Student: The target is the toxin Doc from Peptoniphilaceae: MISLTKRQVIMLHKSLIEQFGGERGVRDENLLDLSLNSPFQTFGGKDLYKGNINKIVHLGFSLIKNHPFIDGNKRIGTHVMLVLLEINGYSLKYCQKELIEIIMSVSASEKTEKDLLEWTRNHIL

The starting antibody Fv, with heavy (HC) and light (LC) chains each numbered sequentially, is: VH: QVQLVQSGAEVKKPGASVKVSCKAFGYFGVNVYMHWVRQAPGQGLEWVGWIHDVLEITRYAQKFQGRVTMTRDTSISTAYMELSRLRSDDTAVYYCARKDSNGEEDDFSWGQGTMVTVSS VL: DIQMTQSPSSVSASVGDRVTIACQASQYISAQRNWYQQRPGKAPQLLIYKTSNLYSGVPSRFSGSGSGTDFTLTINSLQPEDFATYYCQQDNALPTTFGGGTKLEIK

Folding the sequences together gives this model.
Amino acid sequence: MISLTKRQVIMLHKSLIEQFGGERGVRDENLLDLSLNSPFQTFGGKDLYKGNINKIVHLGFSLIKNHPFIDGNKRIGTHVMLVLLEINGYSLKYCQKELIEIIMSVSASEKTEKDLLEWTRNHIL
Amino acid sequence: QVQLVQSGAEVKKPGASVKVSCKAFGYFGVNVYMHWVRQAPGQGLEWVGWIHDVLEITRYAQKFQGRVTMTRDTSISTAYMELSRLRSDDTAVYYCARKDSNGEEDDFSWGQGTMVTVSS
Amino acid sequence: DIQMTQSPSSVSASVGDRVTIACQASQYISAQRNWYQQRPGKAPQLLIYKTSNLYSGVPSRFSGSGSGTDFTLTINSLQPEDFATYYCQQDNALPTTFGGGTKLEIK
């Protein structure tokens, strides 16, 4: 799986803040590290999140829910997920309203990581 | 709509390098890729590679690995493609093409092209 | 790499004719099938993306279809401005690859 480094995620967040506003910066470095590392965790020598799509969705979900940045956690979680899907060879089709709805529901804890994964799998071409 | 303006034509000798620029005007998304595609005289289109607009992640076609470098200067909204150790079969028009993937509609804008001529 | 076989390499047609251009990938591809128009001395321009979607501003006489390895561009009722070269592209896997082109000429 092709992934992003912490530096690259911070660069993407900075660009999002510059385009859409909000306060710059990492709020909690440990939560950022946790979010970036958790998709690759193993148990008993086996991946906890099996397959590229599962890992990518978990990373996006973790960034949204762990709130490692001061502002823009929904945006960075969403865009990291979308970029990783594309660079790993997955193309999506969806309307912006639909994307906003699933991300807002996840952020509000109305929908789960499993719901985000199902949504993602259903929009891969 | 995004407009892409490329640097002017170049004439180079074999073994030299060329650096082509591509400046973008208009809206700039977050998940945007700048592709480079070339077309030899009388021939079809050949993908050279892409660079991510923000992340500086690059992917090159295998035949150009080791000879091509793609960079960005986000402060002036400009992408660059540098091709080294030029040979006569590198003579082509080099296009930049911006892909914006927003999930609803692909937007794909092309620069006007830059003629690179490699002759002894 | 995915090879794209485009046919015919050239076609002569009259204004008002219907033309179909075919493209075949060397292996299975998903919906990422695009068509471009290139007029002499100009950059290519997107006509069809994701197999059958018309790009903004493209006339409805253009249509795309296909599945698996095979896809087509159809131009109904050719107009004088349609005489150009057409390229198919797969954008499913890197490297993205193009067909060899189809030159559409006035008969």
């Amino acid at each position: 799986m092709i992934s992003l480094t912490k530096r690259q995620v911070i660069m993407l967040h900075k660009s999002l803040i510059e385009q859409f506003g909000g306060e710059r910066g990492v709020r909690d470095e440990n939560l950022l590290d946790l979010s970036l590392n958790s998709p690759f965790q193993t148990f008993g020598g086996k991946d906890l999140y099996k397959g590229n799509i599962n890992k990518i969705v978990h990373l996006g979900f973790s960034l949204i829910k762990n709130h490692p940045f001061i502002d823009g956690n929904k945006r960075i979680g969403t865009h990291v997920m979308l970029v990783l899907l594309e660079i790993n060879g997955y193309s999506l089709k969806y309307c912006q309203k639909e994307l906003i709805e699933i991300i807002m529901s996840v952020s509000a804890s109305e929908k789960t990581e499993k719901d985000l994964l199902e949504w993602t799998r259903n929009h891969i071409l | 709509q995004v407009q892409l303006v490329q640097s002017g034509a170049e004439v180079k000798k074999p073994g030299a390098s060329v650096k082509v620029s591509c400046k973008a005007f208009g809206y700039f998304g977050v998940n945007v890729y700048m592709h480079w595609v070339r077309q030899a005289p009388g021939q079809g289109l050949e993908w050279v590679g892409w660079i991510h607009d923000v992340l500086e992640i690059t992917r090159y076609a295998q035949k150009f690995q080791g000879r091509v470098t793609m960079t960005r200067d986000t402060s002036i909204s400009t992408a660059y493609m540098e091709l080294s150790r030029l040979r006569s079969d590198d003579t082509a028009v080099y296009y930049c093409a911006r892909k914006d993937s927003n999930g609803e509609e692909d937007d794909f804008s092309w620069g006007q092209g830059t003629m690179v001529t490699v002759s002894s | 790499d995915i090879q794209m076989t485009q046919s015919p390499s050239s076609v002569s047609a009259s204004v008002g004719d219907r033309v179909t251009i075919a493209c075949q990938a060397s292996q299975y591809i998903s919906a990422q099938r695009n068509w471009y128009q290139q007029r002499p001395g100009k950059a290519p321009q997107l006509l069809i993306y994701k197999t059958s979607n018309l790009y903004s501003g493209v006339p409805s006489r253009f249509s795309g279809s296909g599945s698996g390895t095979d896809f087509t561009l159809t131009i109904n009722s050719l107009q004088p401005e349609d005489f150009a070269t057409y390229y198919c592209q797969q954008d499913n896997a890197l490297p993205t690859t193009f067909g060899g082109g189809t030159k559409l000429e006035i008969k």

Tutor: All structures and binding effects here are predicted from modelled interfaces, not measured.

Student: What comes of swapping V to I at HC position 30 and A to G at LC position 31?

Tutor: Predicted affinity rises, making this the baseline. The larger HC I30 keeps valine's contacts with target L12, L16 and H79 and also reaches Q19, while LC G31 lets go of target L125. Fuller packing may help, but neither swap is tested alone.

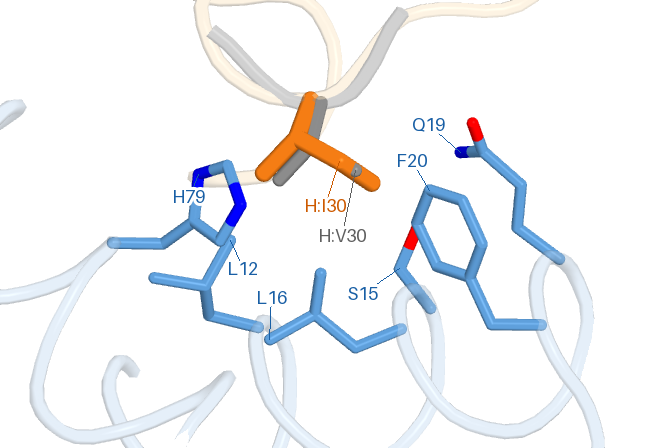
V to I at HC position 30, old side chain gray and new orange, with target L12, L16, Q19 and H79 in blue. The close-ups each come from a single predicted structure, whose polar contacts are dashed; the discussion ignores those that don't recur across predictions.

Student: Next, S to H at HC position 101 and N to I at LC position 53?

Tutor: Predicted affinity falls, so the baseline stays. HC H101 still hydrogen-bonds to target E86, but HC K99 loses its salt bridge there. On the LC, I53 cannot keep asparagine's hydrogen bond to target K93, and Q32 leaves target S91.

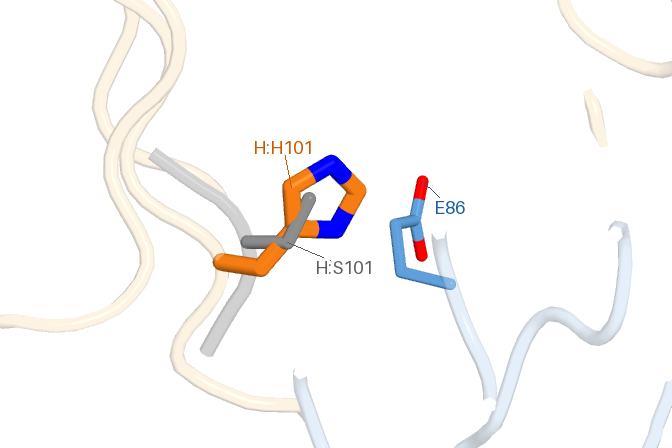
S to H at HC position 101, beside target E86.

Student: And E to G at HC position 56, again with N to I at LC position 53?

Tutor: This pair lowers predicted affinity too. Glycine gives up packing against target M11, and LC hydrogen bonds to target S91, L92 and K93 disappear. Either chain's losses could matter.

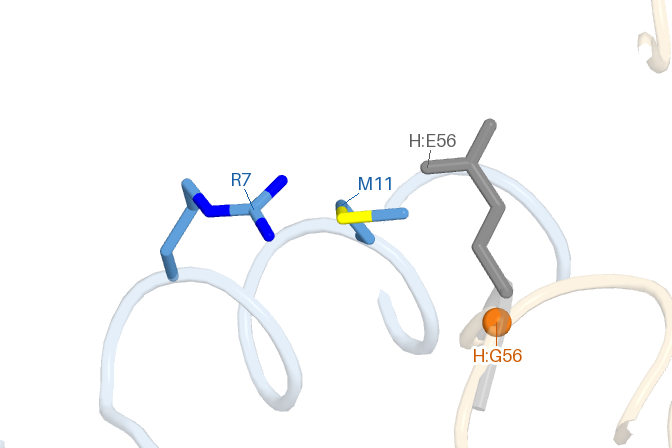
E to G at HC position 56, with target R7 and M11.

Student: What about two HC swaps, F to Y at position 28 and Y to G at position 33?

Tutor: Predicted affinity falls sharply, and no reliable bound arrangement emerges. In the baseline, HC F28 rests against target Q19, and HC Y33 against target E86 and I87. Removing the Y33 ring seems the likelier cause, though it isn't isolated.

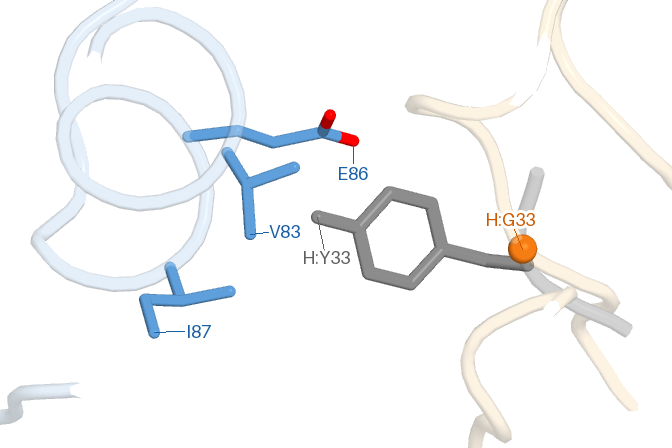
Y to G at HC position 33, near target V83, E86 and I87.

Student: Suppose the HC takes I to P at position 30 and E to P at position 104?

Tutor: There is a large fall in predicted affinity, and the binder's placement becomes uncertain. Proline may disturb the hydrophobic packing of HC I30, and it lacks the backbone NH that HC E104 may need to pair with target Y94.

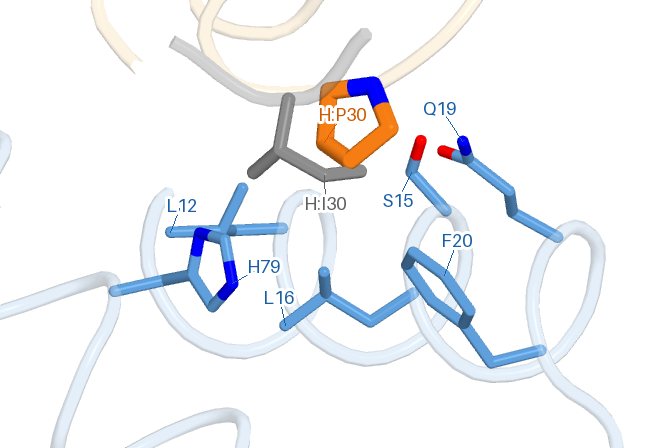
I to P at HC position 30, among target L12, L16, Q19 and H79.

Student: How does N to L at HC position 102 fare alone?

Tutor: Predicted affinity falls steeply, leaving no trustworthy complex to inspect. HC N102 bonds to target Q96 through its backbone, which leucine also has, so that contact doesn't explain it. Perhaps the loop needs a polar residue or asparagine's ease in turns.

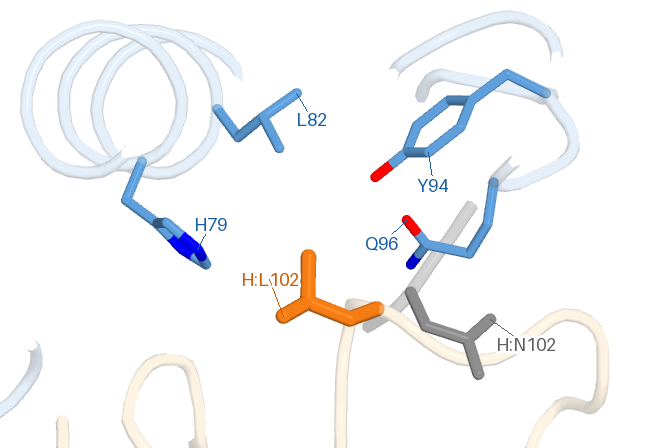
N to L at HC position 102, with target H79, L82, Y94 and Q96.

Student: And I to P at HC position 30 with S to F at HC position 101?

Tutor: Again predicted affinity falls a long way, without a dependable pose. Phenylalanine cannot supply serine's hydrogen bond to target E86. Proline at HC position 30 features in both this and an earlier collapse, but never alone.

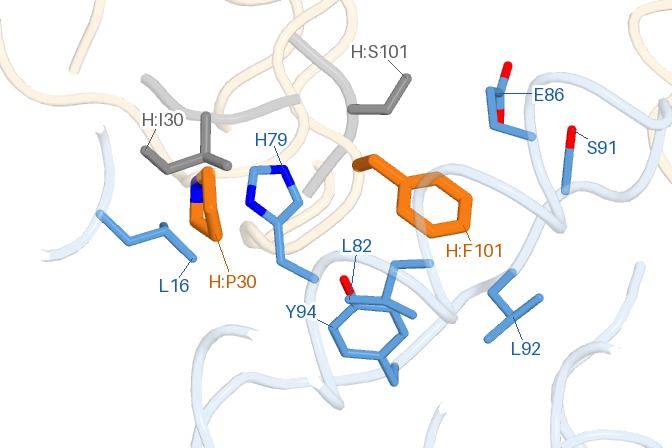
I to P at HC position 30 and S to F at HC position 101, with target L16, H79, L82 and E86.

Student: On the LC, what of S to D at position 52 and A to G at position 93?

Tutor: Predicted affinity rises, and both swaps join the baseline. Neither old residue holds the target steadily, nor does LC D52. LC G93 only grazes target E86, and HC E56 leaves target M11, so the contacts don't account for the gain.

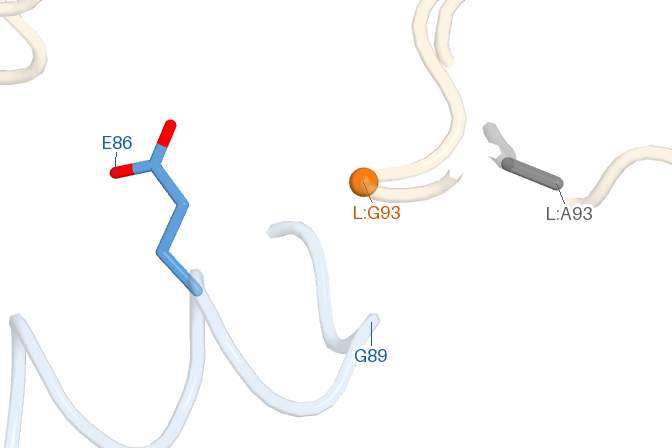
A to G at LC position 93, near target E86 and G89, with the old binder overlaid on the new pose.

Student: What does H to Y at HC position 52 do?

Tutor: It brings a steep fall in predicted affinity. Tyrosine presses against target V83, which histidine only brushes, and packing grows elsewhere. However, HC N31 and S101 lose their hydrogen bonds to target E86, and HC V54 leaves target S15. The bigger ring may shift the binder off its polar partners.

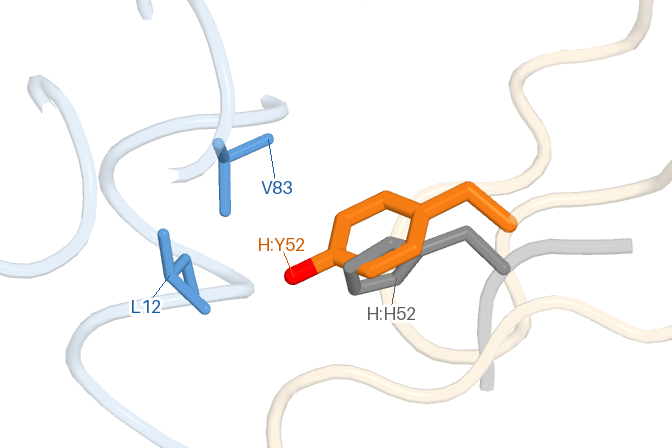
H to Y at HC position 52, beside target L12 and V83.

Student: This round has Q to N at LC position 32 and N to I at LC position 53. What happens?

Tutor: Predicted affinity rises, giving a new baseline. The shorter LC N32 hydrogen-bonds to target S91, where glutamine was only packing, and LC I53 lies against target K93. HC N102 gains a bond to target Q96, while HC E104 trades target C95 and Q96 for K93. Since LC I53 also appears in two losing rounds, its value may depend on its neighbours.

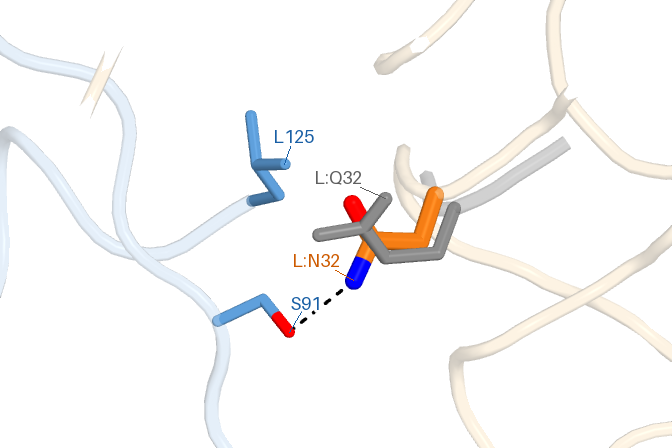
Q to N at LC position 32, with target S91 and L125.

Student: And E to G at HC position 104?

Tutor: Predicted affinity falls. Glutamate lies along target K93 and Y94 and pairs with the Y94 backbone, whereas glycine hardly reaches Y94. HC G103 loses its bond there too, suggesting a loosened loop.

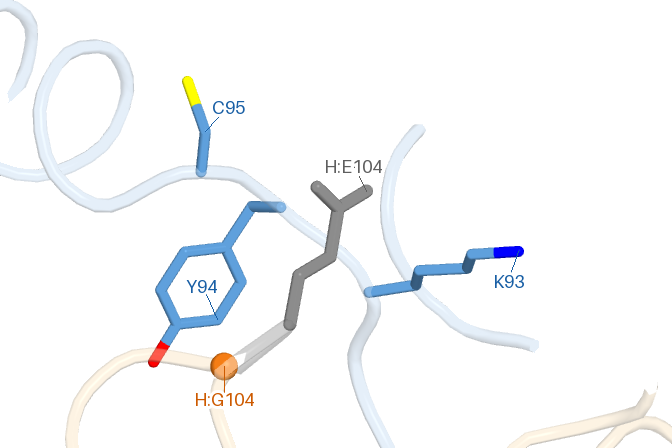
E to G at HC position 104, alongside target K93, Y94 and C95.

Student: How about T to A at LC position 51?

Tutor: Predicted affinity rises, and the swap is kept. Neither residue has a lasting target contact, and HC E105 loses its packing against target Q96, so the contacts leave this unexplained.

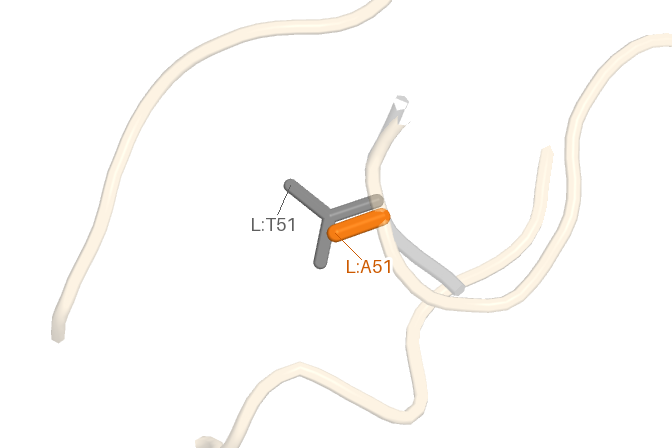
T to A at LC position 51, with no target residue close enough to draw.

Student: What follows from E to K at HC position 105 and G to A at LC position 31?

Tutor: A large fall in predicted affinity. LC A31 regains packing against target L125, but HC K105 loses glutamate's faint touch on target Q96, and its loop rearranges its bonds to target Y94 and Q96. The charge reversal could be responsible, though alanine isn't cleared.

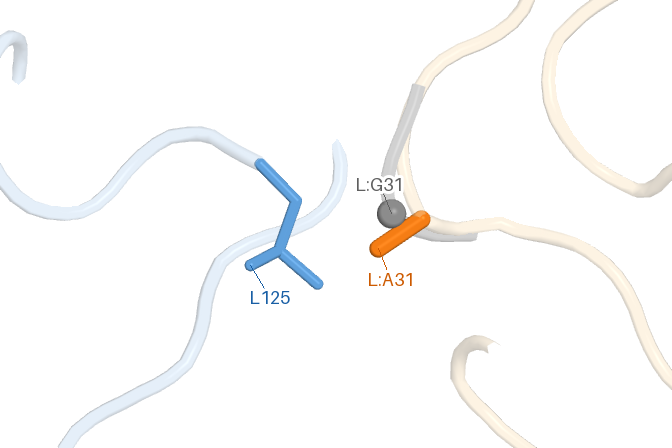
G to A at LC position 31, beside target L125.

Student: And on the HC, H to I at position 52 with R to Y at position 59?

Tutor: Predicted affinity falls heavily. HC I52 skims target I87 instead of V83, and HC Y59 loses arginine's contact with target I2. As with tyrosine at HC position 52, the bond from HC N31 to target E86 goes, hinting that histidine helps preserve it.

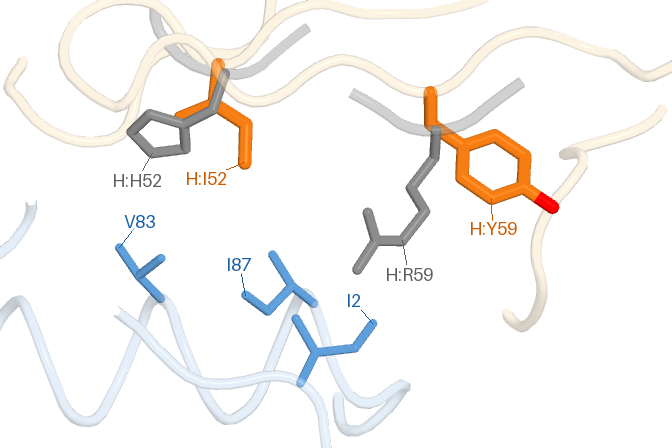
H to I at HC position 52 and R to Y at HC position 59, with target I2, V83 and I87.

Student: What about E to P at HC position 104 with E to K at HC position 105?

Tutor: Predicted affinity falls far below the baseline's. Proline loses the backbone pairing with target Y94, lysine finds no steady partner, and HC N102 and G103 lose their bonds to target Q96 and Y94. The loop seems to peel away from the target strand.

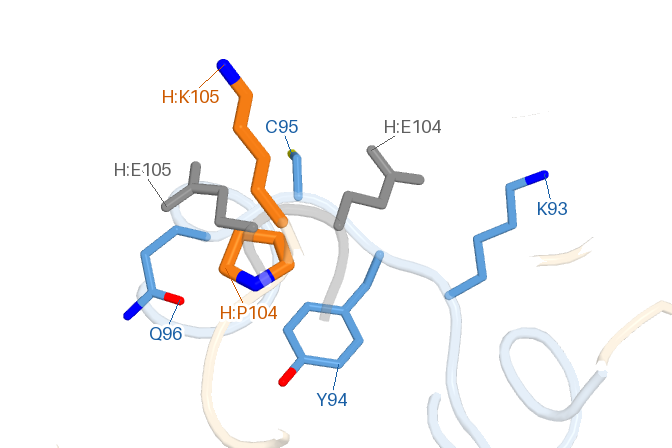
E to P at HC position 104 and E to K at HC position 105, along target K93 to Q96.

Student: And F to W at HC position 28 with I to L at HC position 57?

Tutor: Here predicted affinity falls. HC W28 only brushes target Q19, as phenylalanine does, while HC L57 sits against target I87 instead of Q8. Side-chain shape may matter, but the swaps can't be separated.

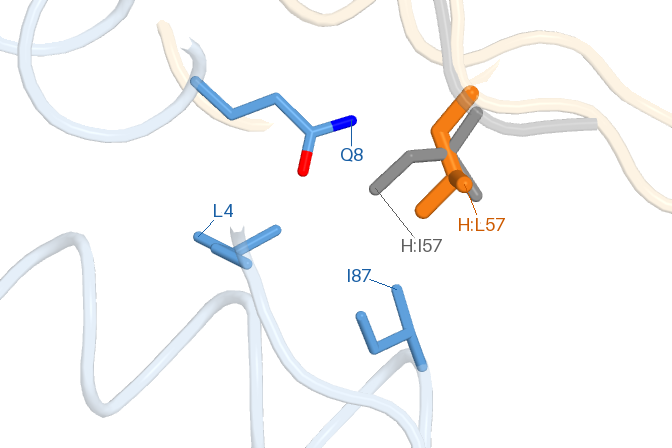
I to L at HC position 57, near target L4, Q8 and I87.

Student: Which design is best overall?

Tutor: The baseline carrying HC I30 and LC G31, N32, A51, D52, I53 and G93, whose predicted affinity is far above the start's: VH: QVQLVQSGAEVKKPGASVKVSCKAFGYFGINVYMHWVRQAPGQGLEWVGWIHDVLEITRYAQKFQGRVTMTRDTSISTAYMELSRLRSDDTAVYYCARKDSNGEEDDFSWGQGTMVTVSS VL: DIQMTQSPSSVSASVGDRVTIACQASQYISGNRNWYQQRPGKAPQLLIYKADILYSGVPSRFSGSGSGTDFTLTINSLQPEDFATYYCQQDNGLPTTFGGGTKLEIK

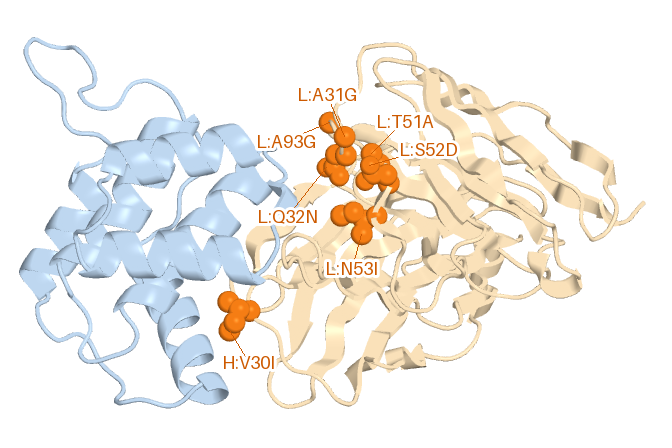
The whole final complex, target pale blue and binder pale orange, with side chains that differ from the start as orange spheres.

Student: So what does this target want from a binder?

Tutor: The predictions favor hydrophobic side chains on its helices: HC I30 against target L12, L16 and H79, HC V54, L55 and I57 around target Q8 and L12, and the HC Y33 ring over target E86 and I87. They also favor polar partners for target E86, with hydrogen bonds from HC N31 and S101 and a salt bridge from HC K99.

Along the target strand, they favor HC N102, G103 and E104 bonding to target Y94 and Q96, largely through backbone. LC N32 and K50 bond to target S91 and L92, and in the final model target K93 meets both acidic LC D52 and hydrophobic LC I53.

Single swaps argue against tyrosine at HC position 52, leucine at 102 and glycine at 104. Paired swaps, less conclusively, warn against proline at HC positions 30 and 104, glycine at 33, rings at 101 and lysine at 105. Extra packing is disfavored when it comes at the cost of the polar bonds around target E86.